Tuning a minibinder against a DUF1896 protein

A cysteine sits on one of the target's helices, one turn from a phenylalanine and flanked by glutamines and aspartates. It belongs to a DUF1896 domain-containing protein from Bacteroidota, and it faces a helical minibinder of 73 residues. Every structure and binding effect described here is computed rather than measured.

Target sequence: MNKEPKDQCYFRLRLQELLNTSFPEKATDQKFIEQRSARAANAYEGAFLGGNTVEQCNEIANFILFEGLYFSKFDTIFQVVCQEFDTIMADEELRPFALKIFPLCEPVFERYELTDDFAYTTDCDRLYTELSDTITTWIRKNGL

Starting binder sequence: SEREALREELEELSISSVVEFGYDAFYQAKRAGKASKAEQQEFYELSHRAKHSGSEEDDNALIEVILDFVFGP

This is the structural model for those sequences.
Amino acid sequence: MNKEPKDQCYFRLRLQELLNTSFPEKATDQKFIEQRSARAANAYEGAFLGGNTVEQCNEIANFILFEGLYFSKFDTIFQVVCQEFDTIMADEELRPFALKIFPLCEPVFERYELTDDFAYTTDCDRLYTELSDTITTWIRKNGL
Amino acid sequence: SEREALREELEELSISSVVEFGYDAFYQAKRAGKASKAEQQEFYELSHRAKHSGSEEDDNALIEVILDFVFGP
């Protein structure tokens, strides 16, 4: 990975890449991407002018860039699909299936407060089980 | 070595490309019966951490897991 000095283009690219892989529901929101990457770049510059090291500046900017993006609903569904349903479809069908089932799983997530720390809570274990049950029920009713 | 050659290639990629390569390596290892559930969980956790981090330590930890999928420990 390249550790060159960072500007808004760098932060925009990193945000876009995260959204494409982990937040497909946000991946086309150009206003969000532009505004958040600009905030991260401004925070980097401010930290640098304040005498922080490049590494410290990166940490400060990363927290701003990824605020509210440390827990991914899509990654959670994809993990469930890959771990619990891998034997009933080909490997290349796993991600397309996760994308298809994602909107159908939204009601399950609505019962939880999905904070950036949510993955470290016992509620996350419960959510995992509920997602698996939801997907199982859907497959039984609709087929793959 | 082939392992070191691949490590150098992965170190030149964006973290998104490393993660994408990692999923391919993970699925191949899983099909061969070489990826336990614990190793699968570790890959997901390291991928998550590396995607949010600018730290070389997290990138290197992810790369090591990927190399283990390709070549074995």

The starting design is the first current lead. Its second helix sets Tyr23 and Tyr27 against the target patch around Phe78 and Cys82, while Lys30 and Arg31 pair with target Asp86 and Asp91. Its third helix reaches from target Gln79 and Gln83 across to Leu18, Phe66 and Tyr70.

Would the H52I mutant be a stronger or a weaker candidate for binding the target?

Result: Weaker, the prediction suggests. His52, on the binder's third helix, rests against target Leu18, Phe66 and Tyr70 and hydrogen-bonds to the backbone of Leu69. Isoleucine's side chain cannot make that bond, but the mutant has no reliably modelled placement, so its contacts are unknown.

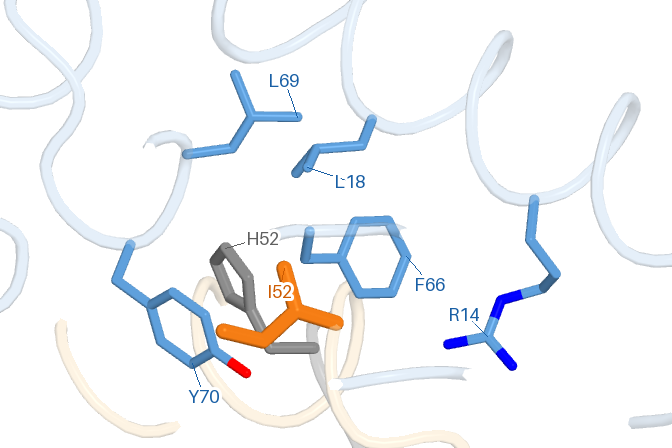
H52I near target Arg14, Leu18, Phe66, Leu69 and Tyr70, with the old side chain gray, the new one orange and target residues blue. In every panel, a dashed line is a polar contact in that particular model; some don't hold up in repeat predictions, and the text doesn't count them.

Does E39D strengthen, weaken or preserve binding?

Result: It strengthens binding, by this estimate, and the mutant becomes the current lead. Neither acid at this third-helix position keeps in contact with the target. Elsewhere, binder Lys37 gains a hydrogen bond to the backbone of target Gln83, while binder Tyr44 and His48 lose packing against target Gln83 and Tyr70. These mixed changes do not clearly explain the gain.

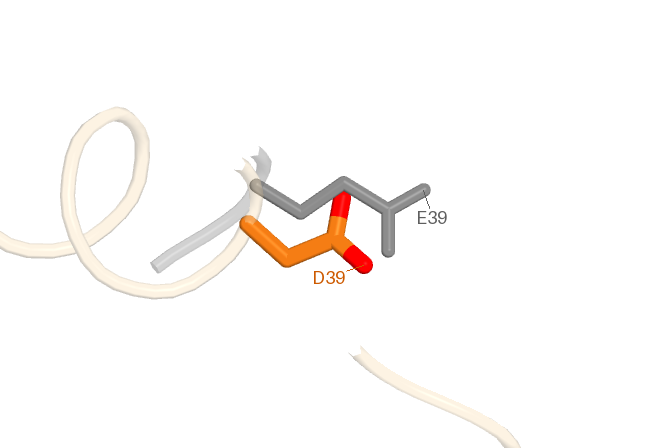
E39D, with no target residue close enough to draw.

Does Y23L make this a weaker binder?

Result: Yes, it is predicted to be weaker. Leucine still meets target Phe78, as the second-helix tyrosine does, and the backbone of binder Ile15 gains a hydrogen bond to target Glu17. A short, branched side chain may replace the broad, hydroxyl-tipped ring poorly.

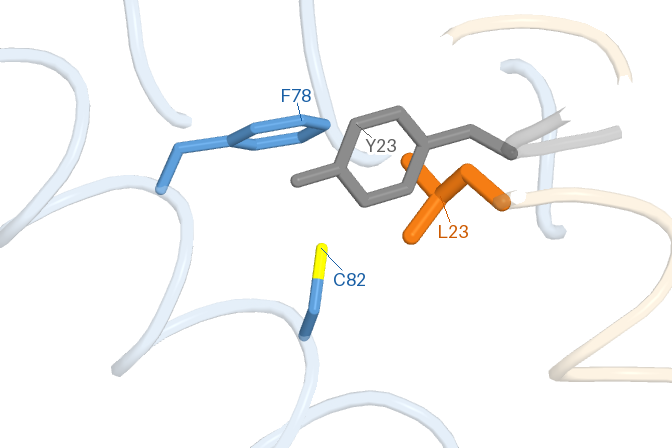
Y23L beside target Phe78 and Cys82.

Should the K37Q mutant bind worse than the current lead?

Result: Yes, worse in the prediction. Lys37, on the binder's third helix, lies against target Gln83 and bonds to its backbone, whereas glutamine holds no lasting contact. The binder shifts, gaining contacts with target Glu17 and Thr21 but losing its Tyr27 packing against target Leu94 and its Lys30 salt bridge to target Asp86. Lysine's reach may help seat this design.

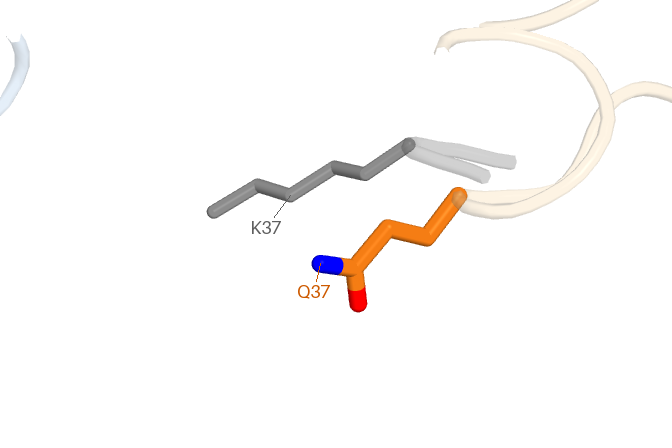
K37Q, with the old binder overlaid on the new pose and no target residue near enough to draw.

Would Y23M give a stronger or a weaker candidate?

Result: Weaker, as modelled. Methionine keeps the contact with target Phe78, so the contacts alone do not explain the drop. Its flexible chain plausibly offers a poorer fit than tyrosine's rigid ring and polar tip.

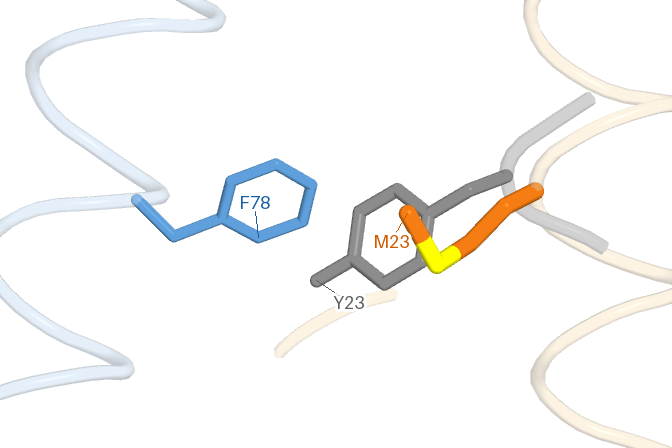
Y23M beside target Phe78.

What is the best estimate for Y27L: does it strengthen, weaken or preserve binding?

Result: It greatly strengthens predicted binding, and joins E39D in the current lead. The second-helix tyrosine touches target Cys82, Asp91 and Leu94, while leucine here touches only Cys82. However, binder Ser16 gains backbone and side-chain hydrogen bonds to target Glu17, and binder Tyr23 now reaches Cys82, although binder Lys37 loses its bond to target Gln83. The smaller side chain may let the whole helix settle more snugly.

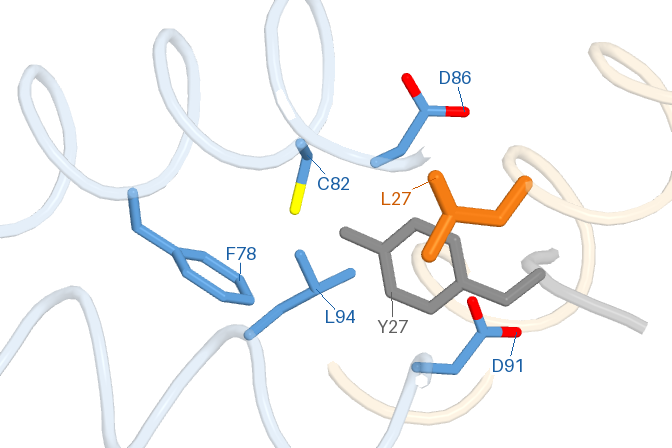
Y27L among target Phe78, Cys82, Asp86, Asp91 and Leu94.

Does I15V weaken the binder?

Result: No, computed binding is about the same, and the current lead stays. Both side chains only graze target Glu17 from the second helix, so removing one carbon probably costs little.

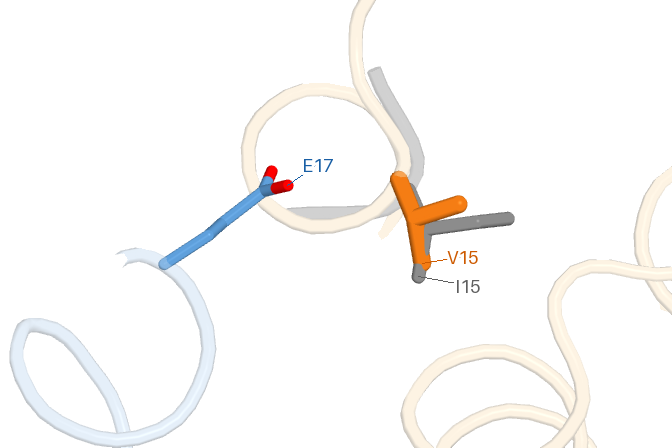
I15V near target Glu17.

Should K30H bind worse than the current lead?

Result: Yes, it is expected to bind far worse. Binder Lys30 leans on target Gln83, hydrogen-bonds to its backbone and forms a salt bridge with Asp86. Histidine, shorter and mostly uncharged, keeps none of this, which likely explains the fall. Binder Ser14 and Tyr23 also lose contacts with target Glu17 and Cys82, and new links from binder Lys37 to target Gln83 and Glu84 apparently do not compensate.

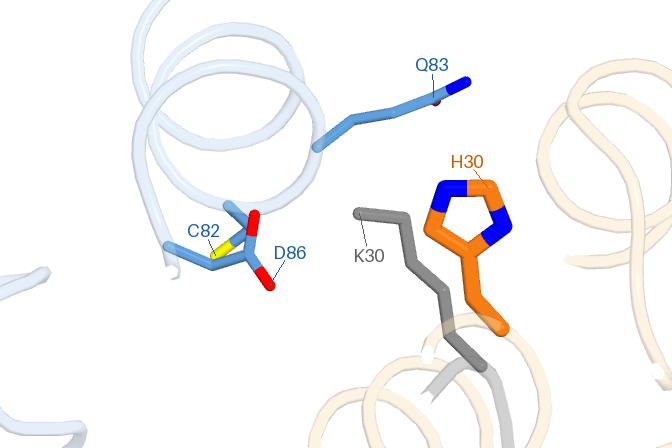
K30H near target Cys82, Gln83 and Asp86.

Would K30R be a stronger or a weaker candidate?

Result: Weaker, according to the prediction. Arginine keeps the positive charge and the contacts with target Gln83, but it misses the Asp86 salt bridge. Among other rearrangements, binder Glu20 loses its pairing with target Arg95. The shape of the charged group seems to matter as well as its sign.

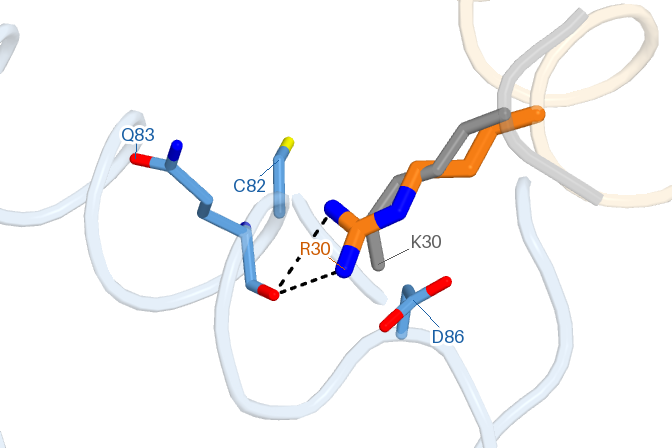
K30R near target Cys82, Gln83 and Asp86.

Does Y23F strengthen, weaken or preserve binding?

Result: It weakens binding sharply, by this estimate. Without the hydroxyl, the ring stays against target Phe78 but leaves Cys82. Binder Ser14 and Ser16 lose their hydrogen bonds to target Glu17, while the third helix gains links to target Gln79 and Glu84. The hydroxyl may help position the second helix.

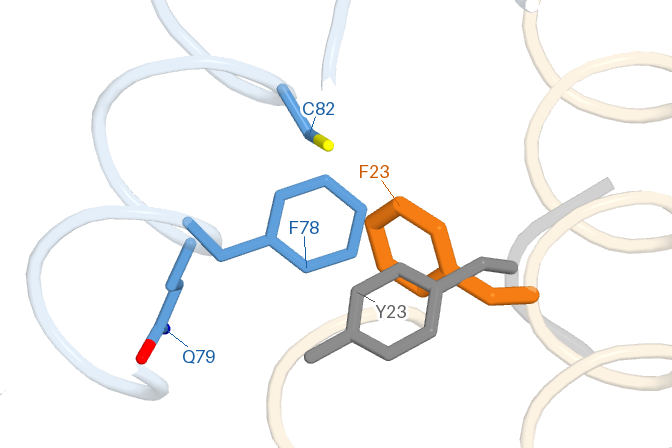
Y23F beside target Phe78, Gln79 and Cys82.

Does E20W make this a weaker binder?

Result: Yes, modelled binding is weaker. Glu20, on the binder's second helix, forms a salt bridge with target Arg95. Tryptophan instead spreads over target Thr21, Phe78 and Arg95, and binder Ser14 and Ser16 each lose a contact with target Glu17. The added surface apparently does not repay those losses.

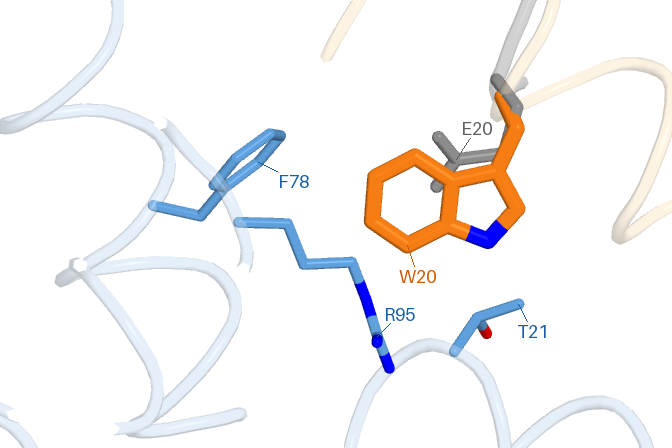
E20W among target Thr21, Phe78 and Arg95.

Should the H52Q mutant bind worse than the current lead?

Result: Yes, far worse in the prediction. Glutamine keeps the bond to the target Leu69 backbone and the contacts with Phe66 and Tyr70. It loses target Leu18, however, and its own backbone no longer bonds to target Arg14 and Asn62. Binder Lys51 also loses its salt bridge to target Asp75. Histidine's compact polar ring may hold this end of the helix in place.

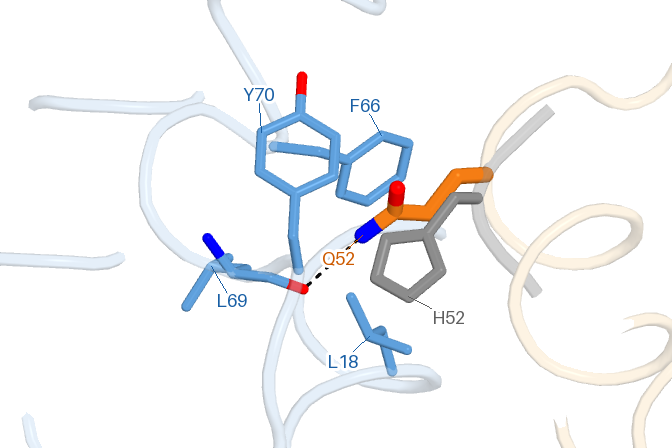
H52Q among target Leu18, Phe66, Leu69 and Tyr70.

Would V18L give a stronger or a weaker candidate?

Result: Weaker, as computed. Neither residue at this second-helix position engages the target consistently, and binder Lys37 even gains contacts with target Gln83 and Glu84. The contacts leave this outcome unexplained.

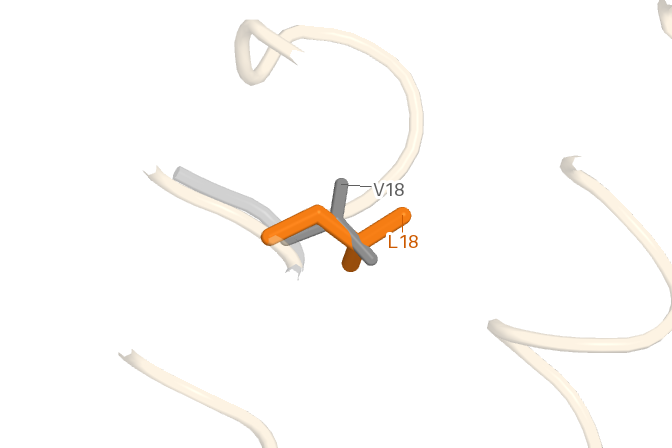
V18L, with no target residue close enough to draw.

Is F26M likely to strengthen, weaken or preserve binding?

Result: It strengthens predicted binding, and joins E39D and Y27L in the current lead. Neither side chain has a persistent target contact. One turn along the second helix, though, binder Lys30 gains a hydrogen bond to the target Cys82 backbone and packing against Asp86, while binder Glu20 loses its bridge to target Arg95. The benefit may be indirect, through better placement of the lysine.

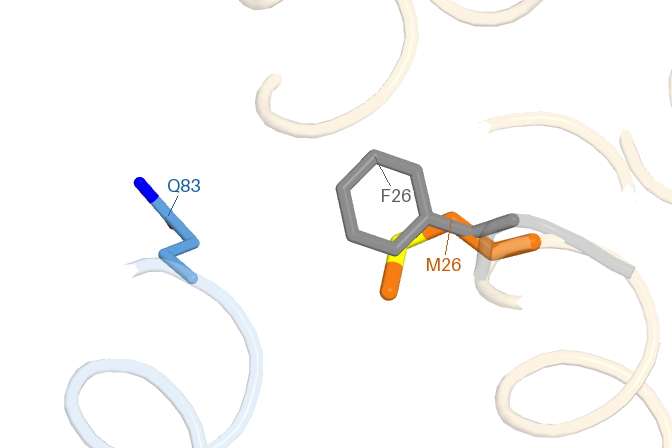
F26M near target Gln83.

Does K30Y weaken the binder?

Result: Yes, predicted binding is much weaker. Lysine now bonds to the backbones of target Cys82 and Gln83 and pairs with Asp86, whereas tyrosine merely brushes Gln83. The binder shifts, and its Leu27 parts from target Asp91 and Leu94. A bulky neutral ring seems ill suited to this cluster of oxygen atoms.

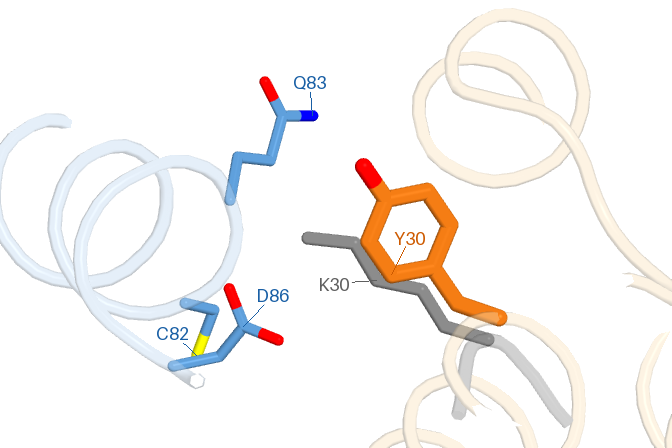
K30Y near target Cys82, Gln83 and Asp86.

Should L27A bind worse than the current lead?

Result: Yes, it is expected to bind worse. In this lead, binder Leu27 nestles against target Cys82, Asp91 and Leu94, but alanine only skims Asp91. Binder Lys30 also loses packing against target Asp86, and binder Tyr44 its hydrogen bond to target Gln83. Taken with Y27L, this suggests a space that suits a medium-sized hydrophobic side chain.

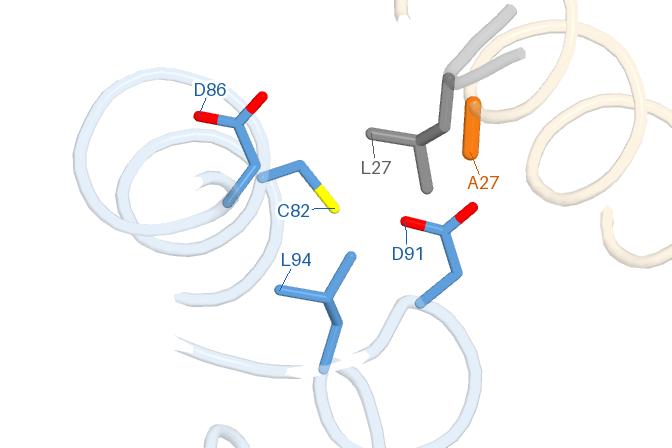
L27A among target Cys82, Asp86, Asp91 and Leu94.

Would E56G be a stronger or a weaker candidate?

Result: Neither; it is predicted to be about equivalent, and the current lead stays. Glu56, on the binder's fourth helix, scarcely reaches target Lys3. Glycine gives up that contact, and binder Ser16 loses its backbone bond to target Glu17, with no clear cost.

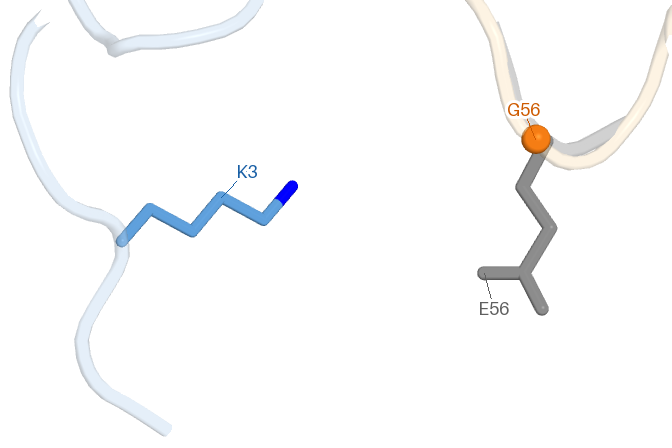
E56G near target Lys3.

With F26M in place, does Y23F strengthen, weaken or preserve binding?

Result: It weakens binding, by this estimate. Phenylalanine keeps both target Phe78 and Cys82 this time, but it cannot make the hydrogen bond that tyrosine now forms with target Gln79. Binder Lys30 and Tyr44 also lose a contact each, with target Asp86 and Gln83. The hydroxyl appears useful in both backgrounds, though different contacts suffer without it.

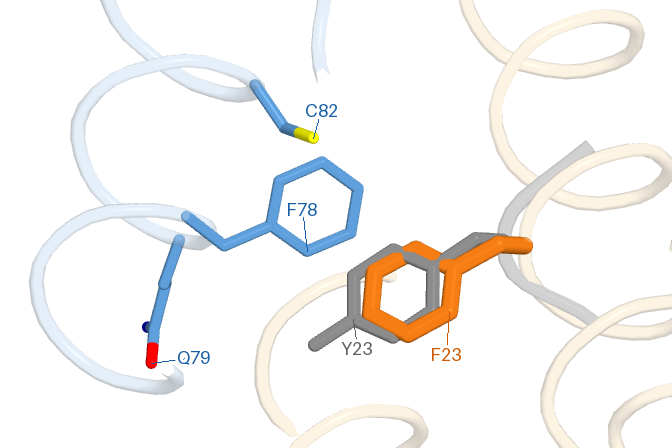
Y23F beside target Phe78, Gln79 and Cys82.

The best design overall carries F26M, Y27L and E39D. It is predicted to bind far better than the start, and its interface is modelled with confidence.

Final binder sequence: SEREALREELEELSISSVVEFGYDAMLQAKRAGKASKADQQEFYELSHRAKHSGSEEDDNALIEVILDFVFGP

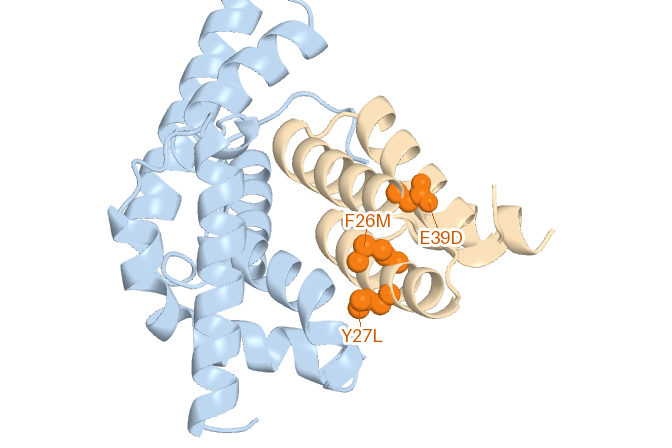
The whole final complex, with the target pale blue, the binder pale orange and the side chains changed by F26M, Y27L and E39D as orange spheres.

The predictions favor a binder whose second helix presents three particular side chains. Tyrosine at position 23 offers a ring to target Phe78 and Cys82 and a hydroxyl to Gln79. Leucine at 27 fits among target Cys82, Asp91 and Leu94. Lysine at 30 reaches target Asp86 and the nearby backbone oxygens. On the third helix, they favor histidine at 52, which combines packing against target Leu18, Phe66 and Tyr70 with a bond to the Leu69 backbone.

Polar contacts surround these positions in the model: binder Ser14 and Ser16 meet target Glu17, and binder Arg31 and Lys51 pair with target Asp91 and Asp75. Binder Met26 and Asp39 are favored despite lacking lasting target contacts, while positions 15 and 56 tolerate the mutations tried.

The predictions argue against replacing binder Tyr23, Lys30 or His52, even with the similar residues tried, and against making position 27 as large as tyrosine or as small as alanine. They also disfavor leucine at 18, tryptophan at 20 and glutamine at 37. For this target, they favor a close match of size and polar groups over added bulk.